Mutational analysis of a nanobody designed against holo-[acyl-carrier-protein] synthase

The target is holo-[acyl-carrier-protein] synthase from candidate division TM6 bacterium RIFCSPHIGHO2_12_FULL_32_22.

Target sequence: MQIKIGCDLVNIERFKKSLENGGNLFLEKIFSPEELKNRNKIESLAGLFAAKEATFKALDITTDNWLNIRILKQKSGKPYLILDSIDLNFEYSCDISISHDGIYALAFVTFLIRE

Starting nanobody, numbered sequentially along its chain: QVQLQESGGGLVQAGGSLRLSCAASGGTLRNAVMAWFRQAPGKAREFAAGINSSDGSTDYEDSVKGRFTISRDNAKNTMYLQMNSLKPEDTAVYYCAANRNVDSDFLREIDFYQYWGKGTQVTVSS

Structure prediction before any mutation:
């Protein structure tokens, strides 16, 4: 049994500038419409961005997979991860934690790999 | 790549029974989370039943509970849905779905599922 972990820390102001510079094209490249539903705050979007970066690191996959990773919420607010078009060839469990405070957003992603 | 194939659909009179099968190929799904969703004409695809093969836990939509039984045969890499006491309201296309993520907290979430079959029609006549 193997554990893979990724984390990422995002400066919210720098993320905001990237969003302002790239506009809707930047948003649509990174986030699906479902991920953007009810997420209008910059710190929430920065957290989502961090979570996708953390996932890339955990799985050692390229950053051109932004839309192949979706992070959605249950009604309870519990986040969950979906790997679209990414077949890992193993069974796993996954957990995600996203937080923000001050000028930073932070995400951790863990995969517990079953043989 | 994992492929899912449903079978066992058809026409049946109200009160009757059918057994749906979902055969998996092209990859490992030994401990997968798997589910049946159904789509009635003009309606959204909705959860019917789910199973987490790793711990055997199951969940059912309220309208089918007690009438439908989901099960898995790991040796055959096949999931089943035994449907008893069928009603005209059960008429739908039934889809098999799976995810390699084994977290049973998301059994009901349609967006959770990574792999889908093409569906099999079930028609229950009065």
């Amino acid at each position: 049994m193997q554990i893979k972990i990724g984390c990422d820390l995002v400066n919210i102001e720098r993320f905001k500038k990237s969003l302002e510079n790239g506009g809707n094209l930047f948003l649509e490249k990174i986030f699906s419409p479902e991920e953007l539903k009810n997420r209008n705050k910059i710190e929430s979007l920065a957290g989502l961005f961090a979570a996708k970066e953390a996932t890339f690191k955990a799985l050692d996959i390229t950053t051109d997979n932004w839309l192949n990773i979706r992070i959605l919420k249950q009604k309870s607010g519990k986040p969950y991860l979906i790997l679209d078009s990414i077949d890992l060839n193993f069974e796993y469990s996954c957990d995600i934690s996203i937080s923000h405070d001050g000028i930073y957003a932070l995400a951790f992603v863990t995969f517990l790999i079953r043989e | 790549q994992v492929q899912l194939q449903e079978s066992g659909g058809g026409l049946v009179q109200a009160g009757g029974s059918l057994r749906l099968s979902c055969a998996a190929s092209g990859g490992t799904l030994r401990n997968a989370v798997m589910a049946w969703f159904r789509q009635a004409p003009g309606k959204a695809r909705e959860f019917a039943a789910g199973i987490n093969s790793s711990d055997g836990s199951t969940d059912y939509e309220d309208s089918v509970k007690g009438r439908f039984t989901i099960s898995r045969d790991n040796a055959k890499n096949t999931m089943y849905l035994q449907m008893n006491s069928l009603k005209p309201e059960d008429t739908a296309v039934y889809y098999c779905a799976a995810n390699r993520n084994v977290d049973s907290d998301f059994l009901r979430e349609i967006d959770f599922y990574q792999y889908w079959g093409k569906g099999t029609q079930v028609t229950v006549s009065s």

All complex structures and effects on binding described here are computed predictions, not measurements.

The first mutant carries p.Arg100Lys and p.Phe112Gly in the binder's CDR3 loop. Arg100 forms a salt bridge with target Asp87, rests against Asn89, Phe90 and Tyr92, and pairs backbones with Tyr92; Phe112 contacts target Tyr80. Relative to the parent sequence, the pair is predicted to give an equivalent binder, and it is not retained. Lys100 preserves the salt bridge and pairing and hydrogen-bonds to the target's Leu88 backbone, perhaps offsetting the packing lost with the phenyl ring.

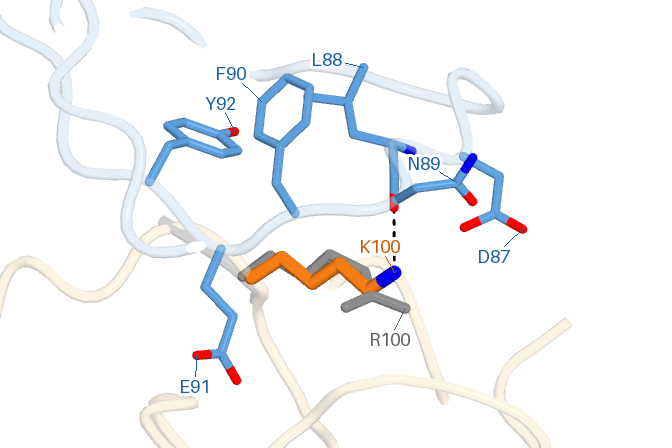
The p.Arg100Lys site, with the old side chain gray, the new one orange and target residues Asp87 to Tyr92 blue. Each close-up shows one of several predicted models, with close polar atoms joined by dashes; some don't hold up in repeat predictions, and the text doesn't count them.

The next mutant combines p.Asn99Tyr and p.Asn101Lys in CDR3, where Asn99 grazes target Tyr92 and Asn101 lies against it. With these mutations, predicted affinity falls, and the parent sequence stands. No reliable binding geometry emerges. The larger side chains may crowd this stretch, but their effects cannot be separated.

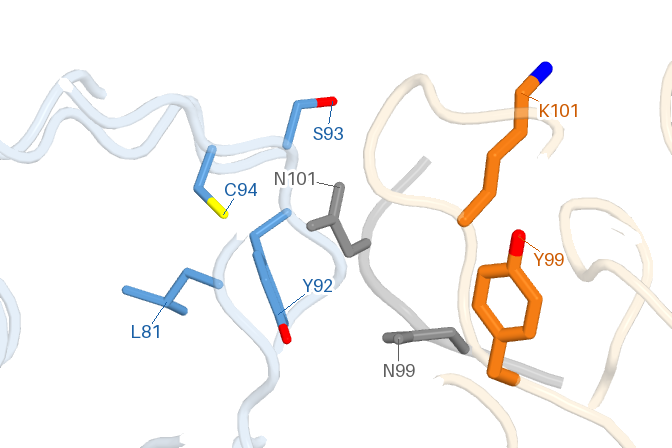
The p.Asn101Lys and p.Asn99Tyr sites beside target Leu81, Tyr92, Ser93 and Cys94.

The mutations p.Arg100Lys, p.Asn101Lys and p.Val102Trp alter consecutive binder residues that all touch target Tyr92. Val102 pairs backbones with it and also contacts target Ser93 and Arg114. Binding is expected to be stronger, and this mutant becomes the parent sequence. Lys100 and Lys101 hydrogen-bond to the backbones of target Leu88 and Leu81, respectively, while Trp102 keeps valine's contacts and adds target Glu91 and Leu112. Flexible donors and a broad ring plausibly outweigh the lost salt bridges to target Asp87 and Lys78, although no single mutation can be credited.

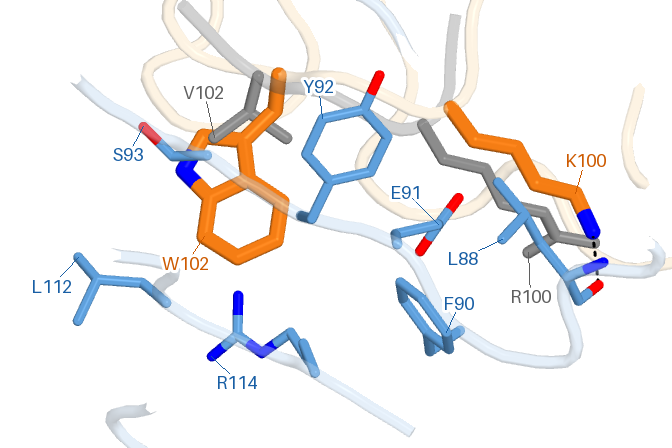
The p.Arg100Lys and p.Val102Trp sites against target Leu88, Glu91, Tyr92, Leu112 and Arg114.

In the mutant bearing p.Asn99Gly and p.Asp103Asn, the replaced CDR3 residues are Asn99, which brushes target Ile82 and Tyr92, and Asp103, which has no consistent partner. According to the model, the pair likely diminishes binding, and it is discarded. The binder cannot be placed with confidence. Glycine may loosen the loop, or the aspartate's charge may matter.

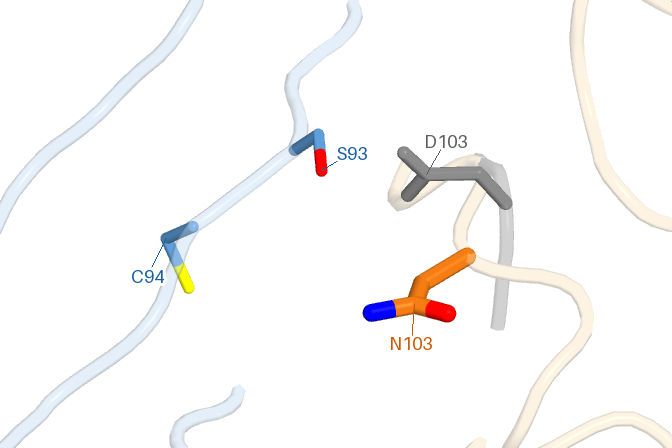
The p.Asp103Asn site near target Ser93 and Cys94.

On its own, p.Lys101Ile replaces the lysine that bonds to the target's Leu81 backbone and leans on Tyr92. The prediction is that it probably leaves the nanobody binding less tightly, so Lys101 stays. The new arrangement is uncertain, but isoleucine's side chain cannot donate a hydrogen bond, which suggests that the lysine's amino group is useful here.

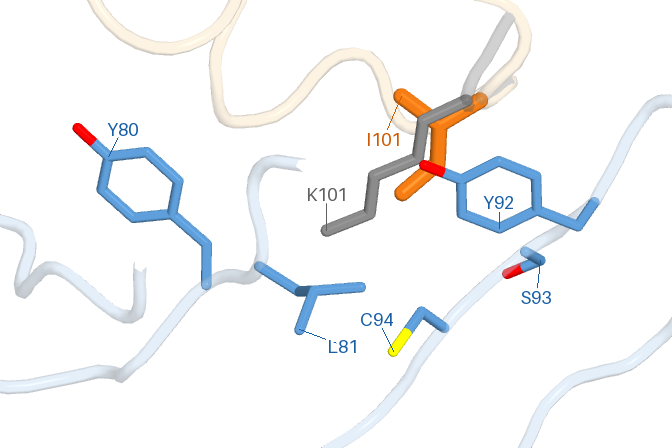
The p.Lys101Ile site among target Tyr80, Leu81, Tyr92 and Cys94.

The mutation p.Trp102Leu exchanges the indole that covers target Glu91, Tyr92, Ser93, Leu112 and Arg114 for a branched aliphatic group. In this binder it reduces predicted binding and is rejected. No dependable complex is obtained; leucine is presumably too small to span the same surface, so hydrophobicity alone seems insufficient.

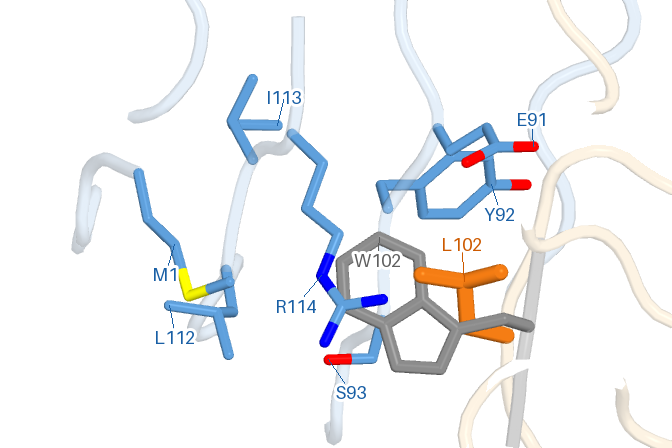
The p.Trp102Leu site facing target Glu91 to Ser93 and Leu112 to Arg114.

Another mutant joins p.Arg30Gly and p.Ala32Asp in CDR1 with p.Trp102Arg. Both CDR1 residues bond through their backbones to target Glu91, which Trp102 also covers, and Arg30 reaches the backbone of target Glu115. The combination is predicted to make a far poorer binder than the parent sequence and is dropped. Its contacts are unresolved, but an acid near target Glu91 and an arginine near target Arg114 could each be repelled.

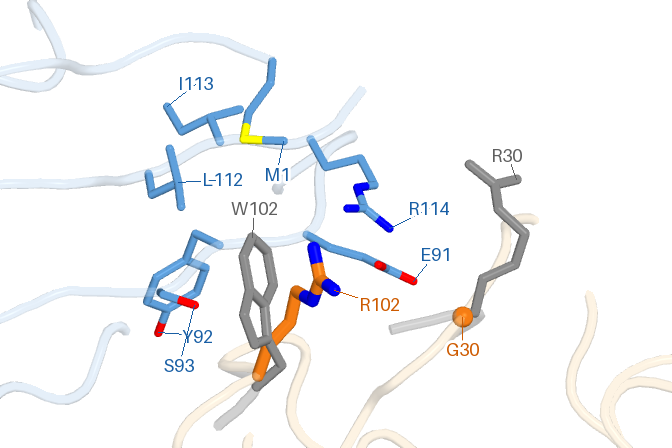
The p.Trp102Arg and p.Arg30Gly sites with target Glu91, Tyr92, Leu112 and Arg114.

Further along CDR3, p.Phe106Asn replaces a ring lying against target Gln74 and Tyr80, and p.Leu107Met changes a residue with no persistent target contact. Through these mutations the computed affinity rises, and both enter the parent sequence. Asn106 keeps both neighbours and adds a hydrogen bond to target Gln74, Met107 remains unengaged, and binder Lys101 gains contact with target Cys94. An amide may suit this partly polar patch, though an indirect contribution from methionine is possible.

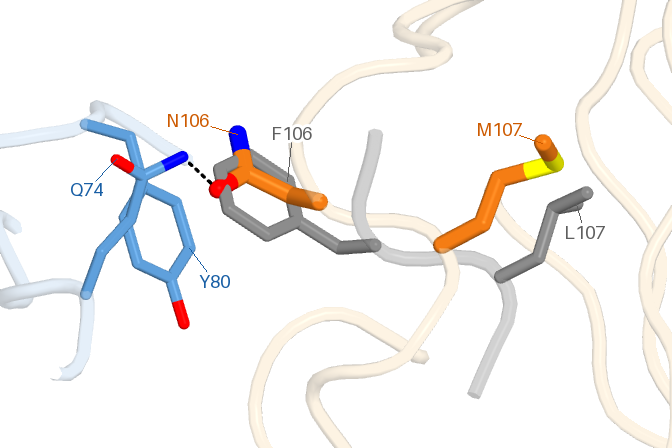
The p.Phe106Asn and p.Leu107Met sites with target Gln74 and Tyr80.

The pair p.Lys101Val and p.Phe112Trp alters the lysine contacting target Leu81, Tyr92 and Cys94 and the phenylalanine resting on target Tyr80 and Ile82. Binding is expected to be much weaker than that of the parent sequence, which is kept. Of those target partners, Val101 retains only Tyr92 and Trp112 only Tyr80. The missing bond to Leu81 is a likely cause, consistent with p.Lys101Ile, but the larger ring may share responsibility.

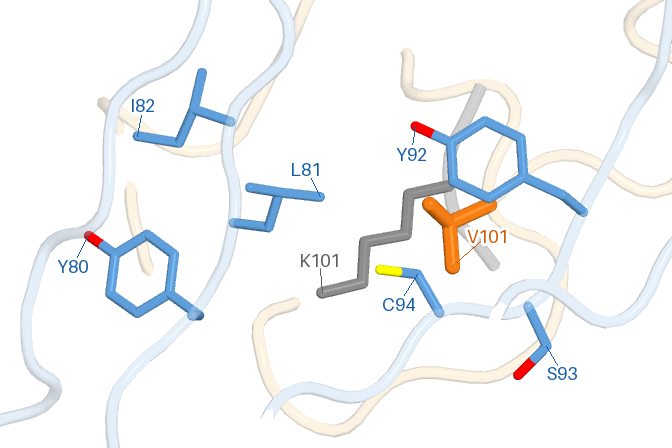
The p.Lys101Val site between target Tyr80 to Ile82 and Tyr92 to Cys94.

Next, p.Asn31Met removes a CDR1 amide that hydrogen-bonds to target Glu91 and Arg114, while p.Asn99Ser shortens a residue skimming target Ile82 and Tyr92. The model indicates that the pair likely enhances binding, and both are carried forward. Met31 only grazes target Glu91 and Ser99 has no stable partner, so their own contacts do not explain the gain. It may reflect a shift in CDR1, since binder Arg30 now forms a salt bridge with Glu91 and binder Ala32 settles against it.

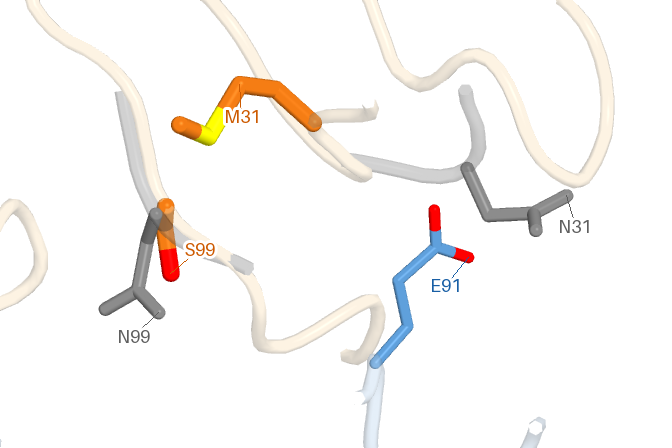
The p.Asn31Met and p.Asn99Ser sites with target Glu91, the old binder being superimposed on the new pose.

The mutant with p.Trp102Tyr and p.Tyr115Ile changes the indole, which now also reaches target Met1, and a CDR3 tyrosine lightly touching target Ser85, Ile86 and Leu88. As modelled, it probably binds less tightly and is set aside. Tyr102 hydrogen-bonds to the target's Leu112 backbone but gives up packing with Met1, Leu112 and Arg114, while Ile115 makes no lasting contact. Reduced coverage at either site could account for the decline.

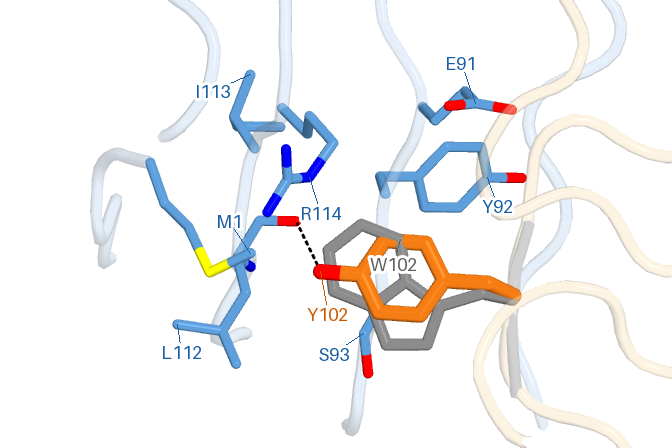
The p.Trp102Tyr site amid target Met1, Tyr92, Leu112 and Arg114.

With p.Met31Ser and p.Trp102Pro, the residues replaced are the methionine at the edge of target Glu91 and the tryptophan whose backbone pairs with target Tyr92. Together they greatly reduce predicted binding, and neither is kept. The model finds no convincing placement. Proline lacks both the indole surface and a backbone amide hydrogen, so it could disrupt packing and pairing at once.

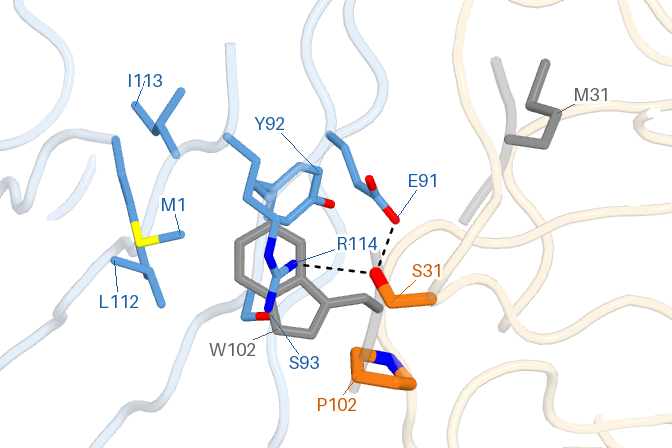
The p.Trp102Pro and p.Met31Ser sites near target Glu91, Tyr92, Ser93 and Arg114.

The combination of p.Arg30Glu, p.Ala32Leu and p.Trp102His surrounds target Glu91, which forms a salt bridge with Arg30 and touches Ala32 and Trp102. Compared with the parent sequence, it is predicted to give a much poorer binder and is not adopted. No trustworthy structure results. Charge reversal beside Glu91, crowding by leucine and a smaller ring are all possible causes.

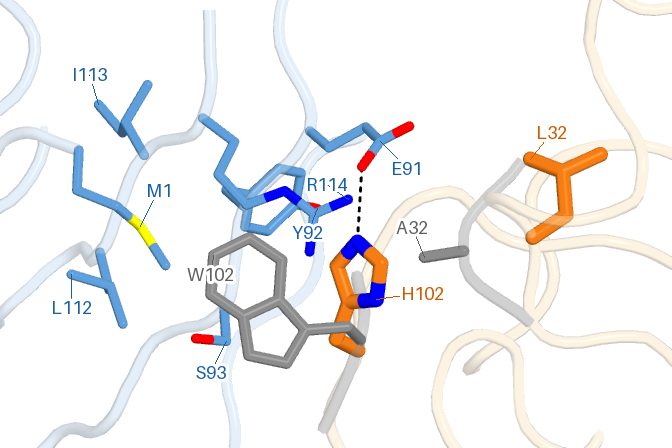
The p.Trp102His and p.Ala32Leu sites beside target Met1, Glu91, Tyr92 and Arg114.

The mutations p.Arg30Tyr and p.Lys101Met replace the basic residues that engage target Glu91 and the target's Leu81 backbone, respectively. With this modification, computed affinity falls steeply, and the parent sequence is unchanged. Tyr30 bonds to Glu91 only through its backbone, and Met101 lies against target Tyr92 and Cys94 without bonding to Leu81. Methionine approximates lysine's shape, which again points to the amino group, although the lost salt bridge may also count.

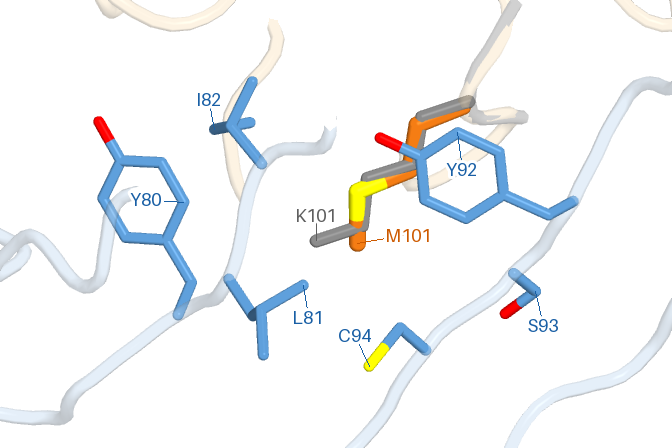
The p.Lys101Met site with target Leu81, Ile82, Tyr92 and Cys94.

The single mutation p.Glu109Leu affects a CDR3 acid in marginal contact with target Lys75 and Tyr80. Binding is expected to be weaker, so glutamate remains. Leu109 merely brushes Tyr80, and packing is lost between binder Ala32 and target Glu91 and between binder Trp102 and target Leu112. Leucine may forfeit a loose attraction to Lys75 without being buried in return.

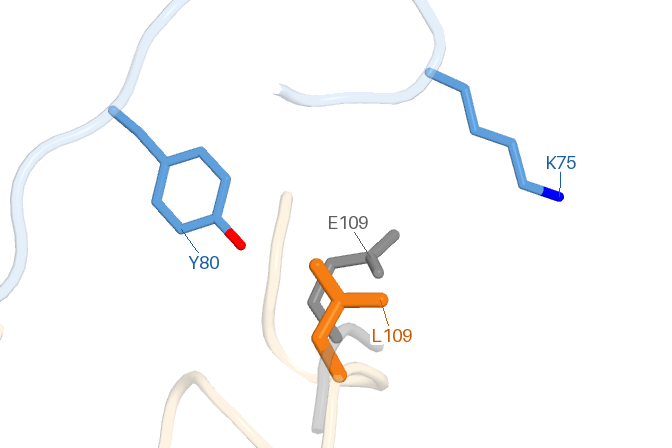
The p.Glu109Leu site next to target Lys75 and Tyr80.

At the end of CDR3, p.Tyr115His replaces the tyrosine that skirts target Ser85, Ile86 and Leu88. By the model's account it likely enhances binding, and it joins the parent sequence. His115 sits against target Ile86, suggesting that the smaller ring fits this loop more closely. Binder Arg30 loses its salt bridge, but the backbones of binder Met31 and Ala32 now bond to target Glu91, and Lys100 regains its bond to target Leu88.

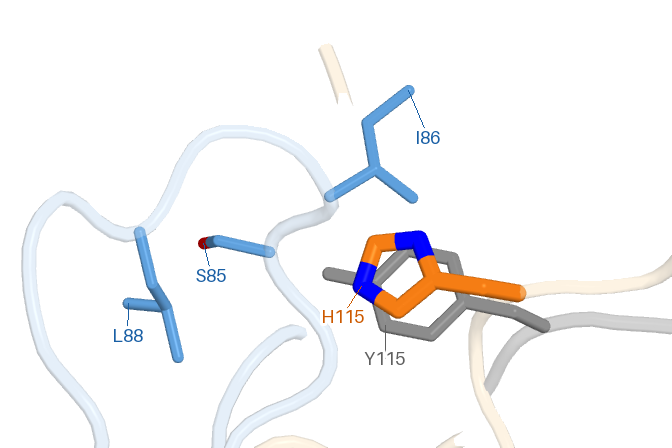
The p.Tyr115His site alongside target Ser85, Ile86 and Leu88.

The mutation p.His115Met then substitutes a flexible chain for the ring resting on target Ile86. In the prediction, this probably leaves the target bound less tightly, and histidine is retained. Met115 finds no steady partner, and new contact between binder Gln114 and target Ile82 apparently fails to compensate.

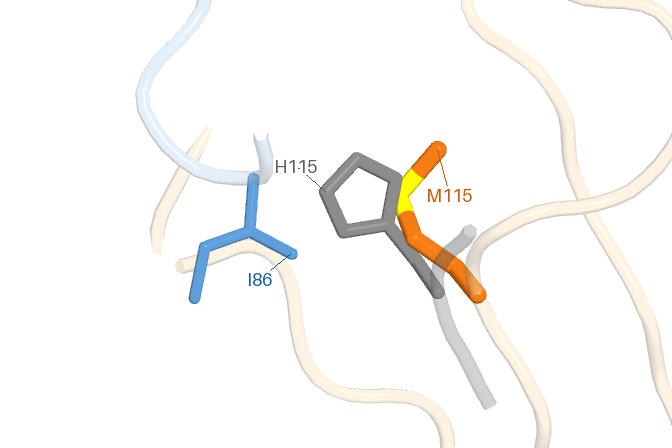
The p.His115Met site with target Ile86.

The mutant carrying p.Lys101Asn and p.Asp103Asn changes both neighbours of binder Trp102. Lys101 bonds to the target's Leu81 backbone, and Asp103 by now hydrogen-bonds to target Ser93 and the Cys94 backbone. The pair sharply reduces predicted binding and is rejected. Asn101 only touches target Tyr92, and Asn103 keeps only the bond to Cys94. Asparagine at 101 seems too short to reach Leu81, and losing Ser93 may add to the cost.

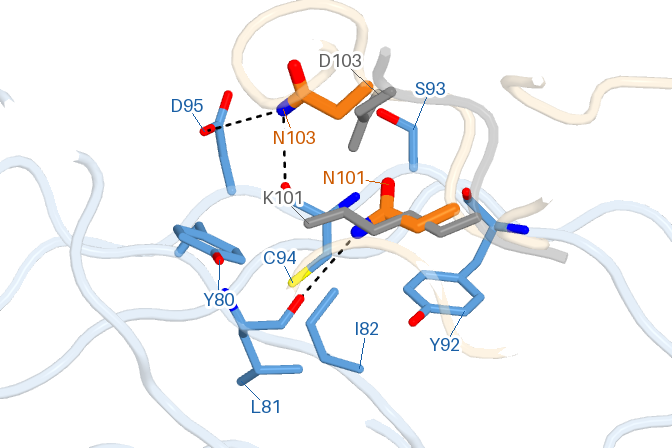
The p.Lys101Asn and p.Asp103Asn sites with target Leu81 and Tyr92 to Asp95.

The best design overall carries p.Asn31Met, p.Asn99Ser, p.Arg100Lys, p.Asn101Lys, p.Val102Trp, p.Phe106Asn, p.Leu107Met and p.Tyr115His. Its interface is modelled with confidence, and it is predicted to bind far better than the starting nanobody.

Final sequence: QVQLQESGGGLVQAGGSLRLSCAASGGTLRMAVMAWFRQAPGKAREFAAGINSSDGSTDYEDSVKGRFTISRDNAKNTMYLQMNSLKPEDTAVYYCAASKKWDSDNMREIDFYQHWGKGTQVTVSS

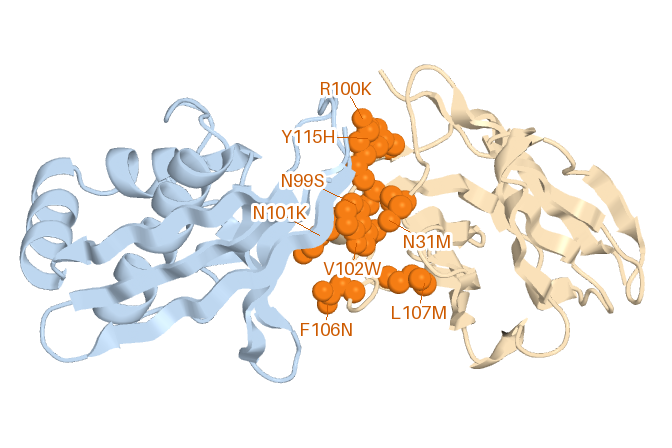
The whole final complex, with the target pale blue, the binder pale orange and the side chains that differ from the start as orange spheres.

For this target, the predictions favor a CDR3 whose backbone pairs with target Tyr92 at binder positions 100 and 102. The clearest side-chain preferences are lysine at 101, long enough to donate a hydrogen bond to the target's Leu81 backbone, and tryptophan at 102, broad enough to cover the strands bearing target Tyr92 and Leu112. Single mutations also support a compact histidine ring at 115, against target Ile86, and glutamate over leucine at 109. Binder Lys100, Asp103 and Asn106 offer polar groups near target Leu88, Ser93 and Gln74, but, like Met31, Ser99 and Met107, they are supported only in combination. CDR1 contributes mainly backbone hydrogen bonds to target Glu91. The predictions disfavor nonpolar or short residues at 101, every tested replacement of Trp102, non-aromatic hydrophobic residues at 115 and, less certainly, acidic CDR1 residues facing target Glu91.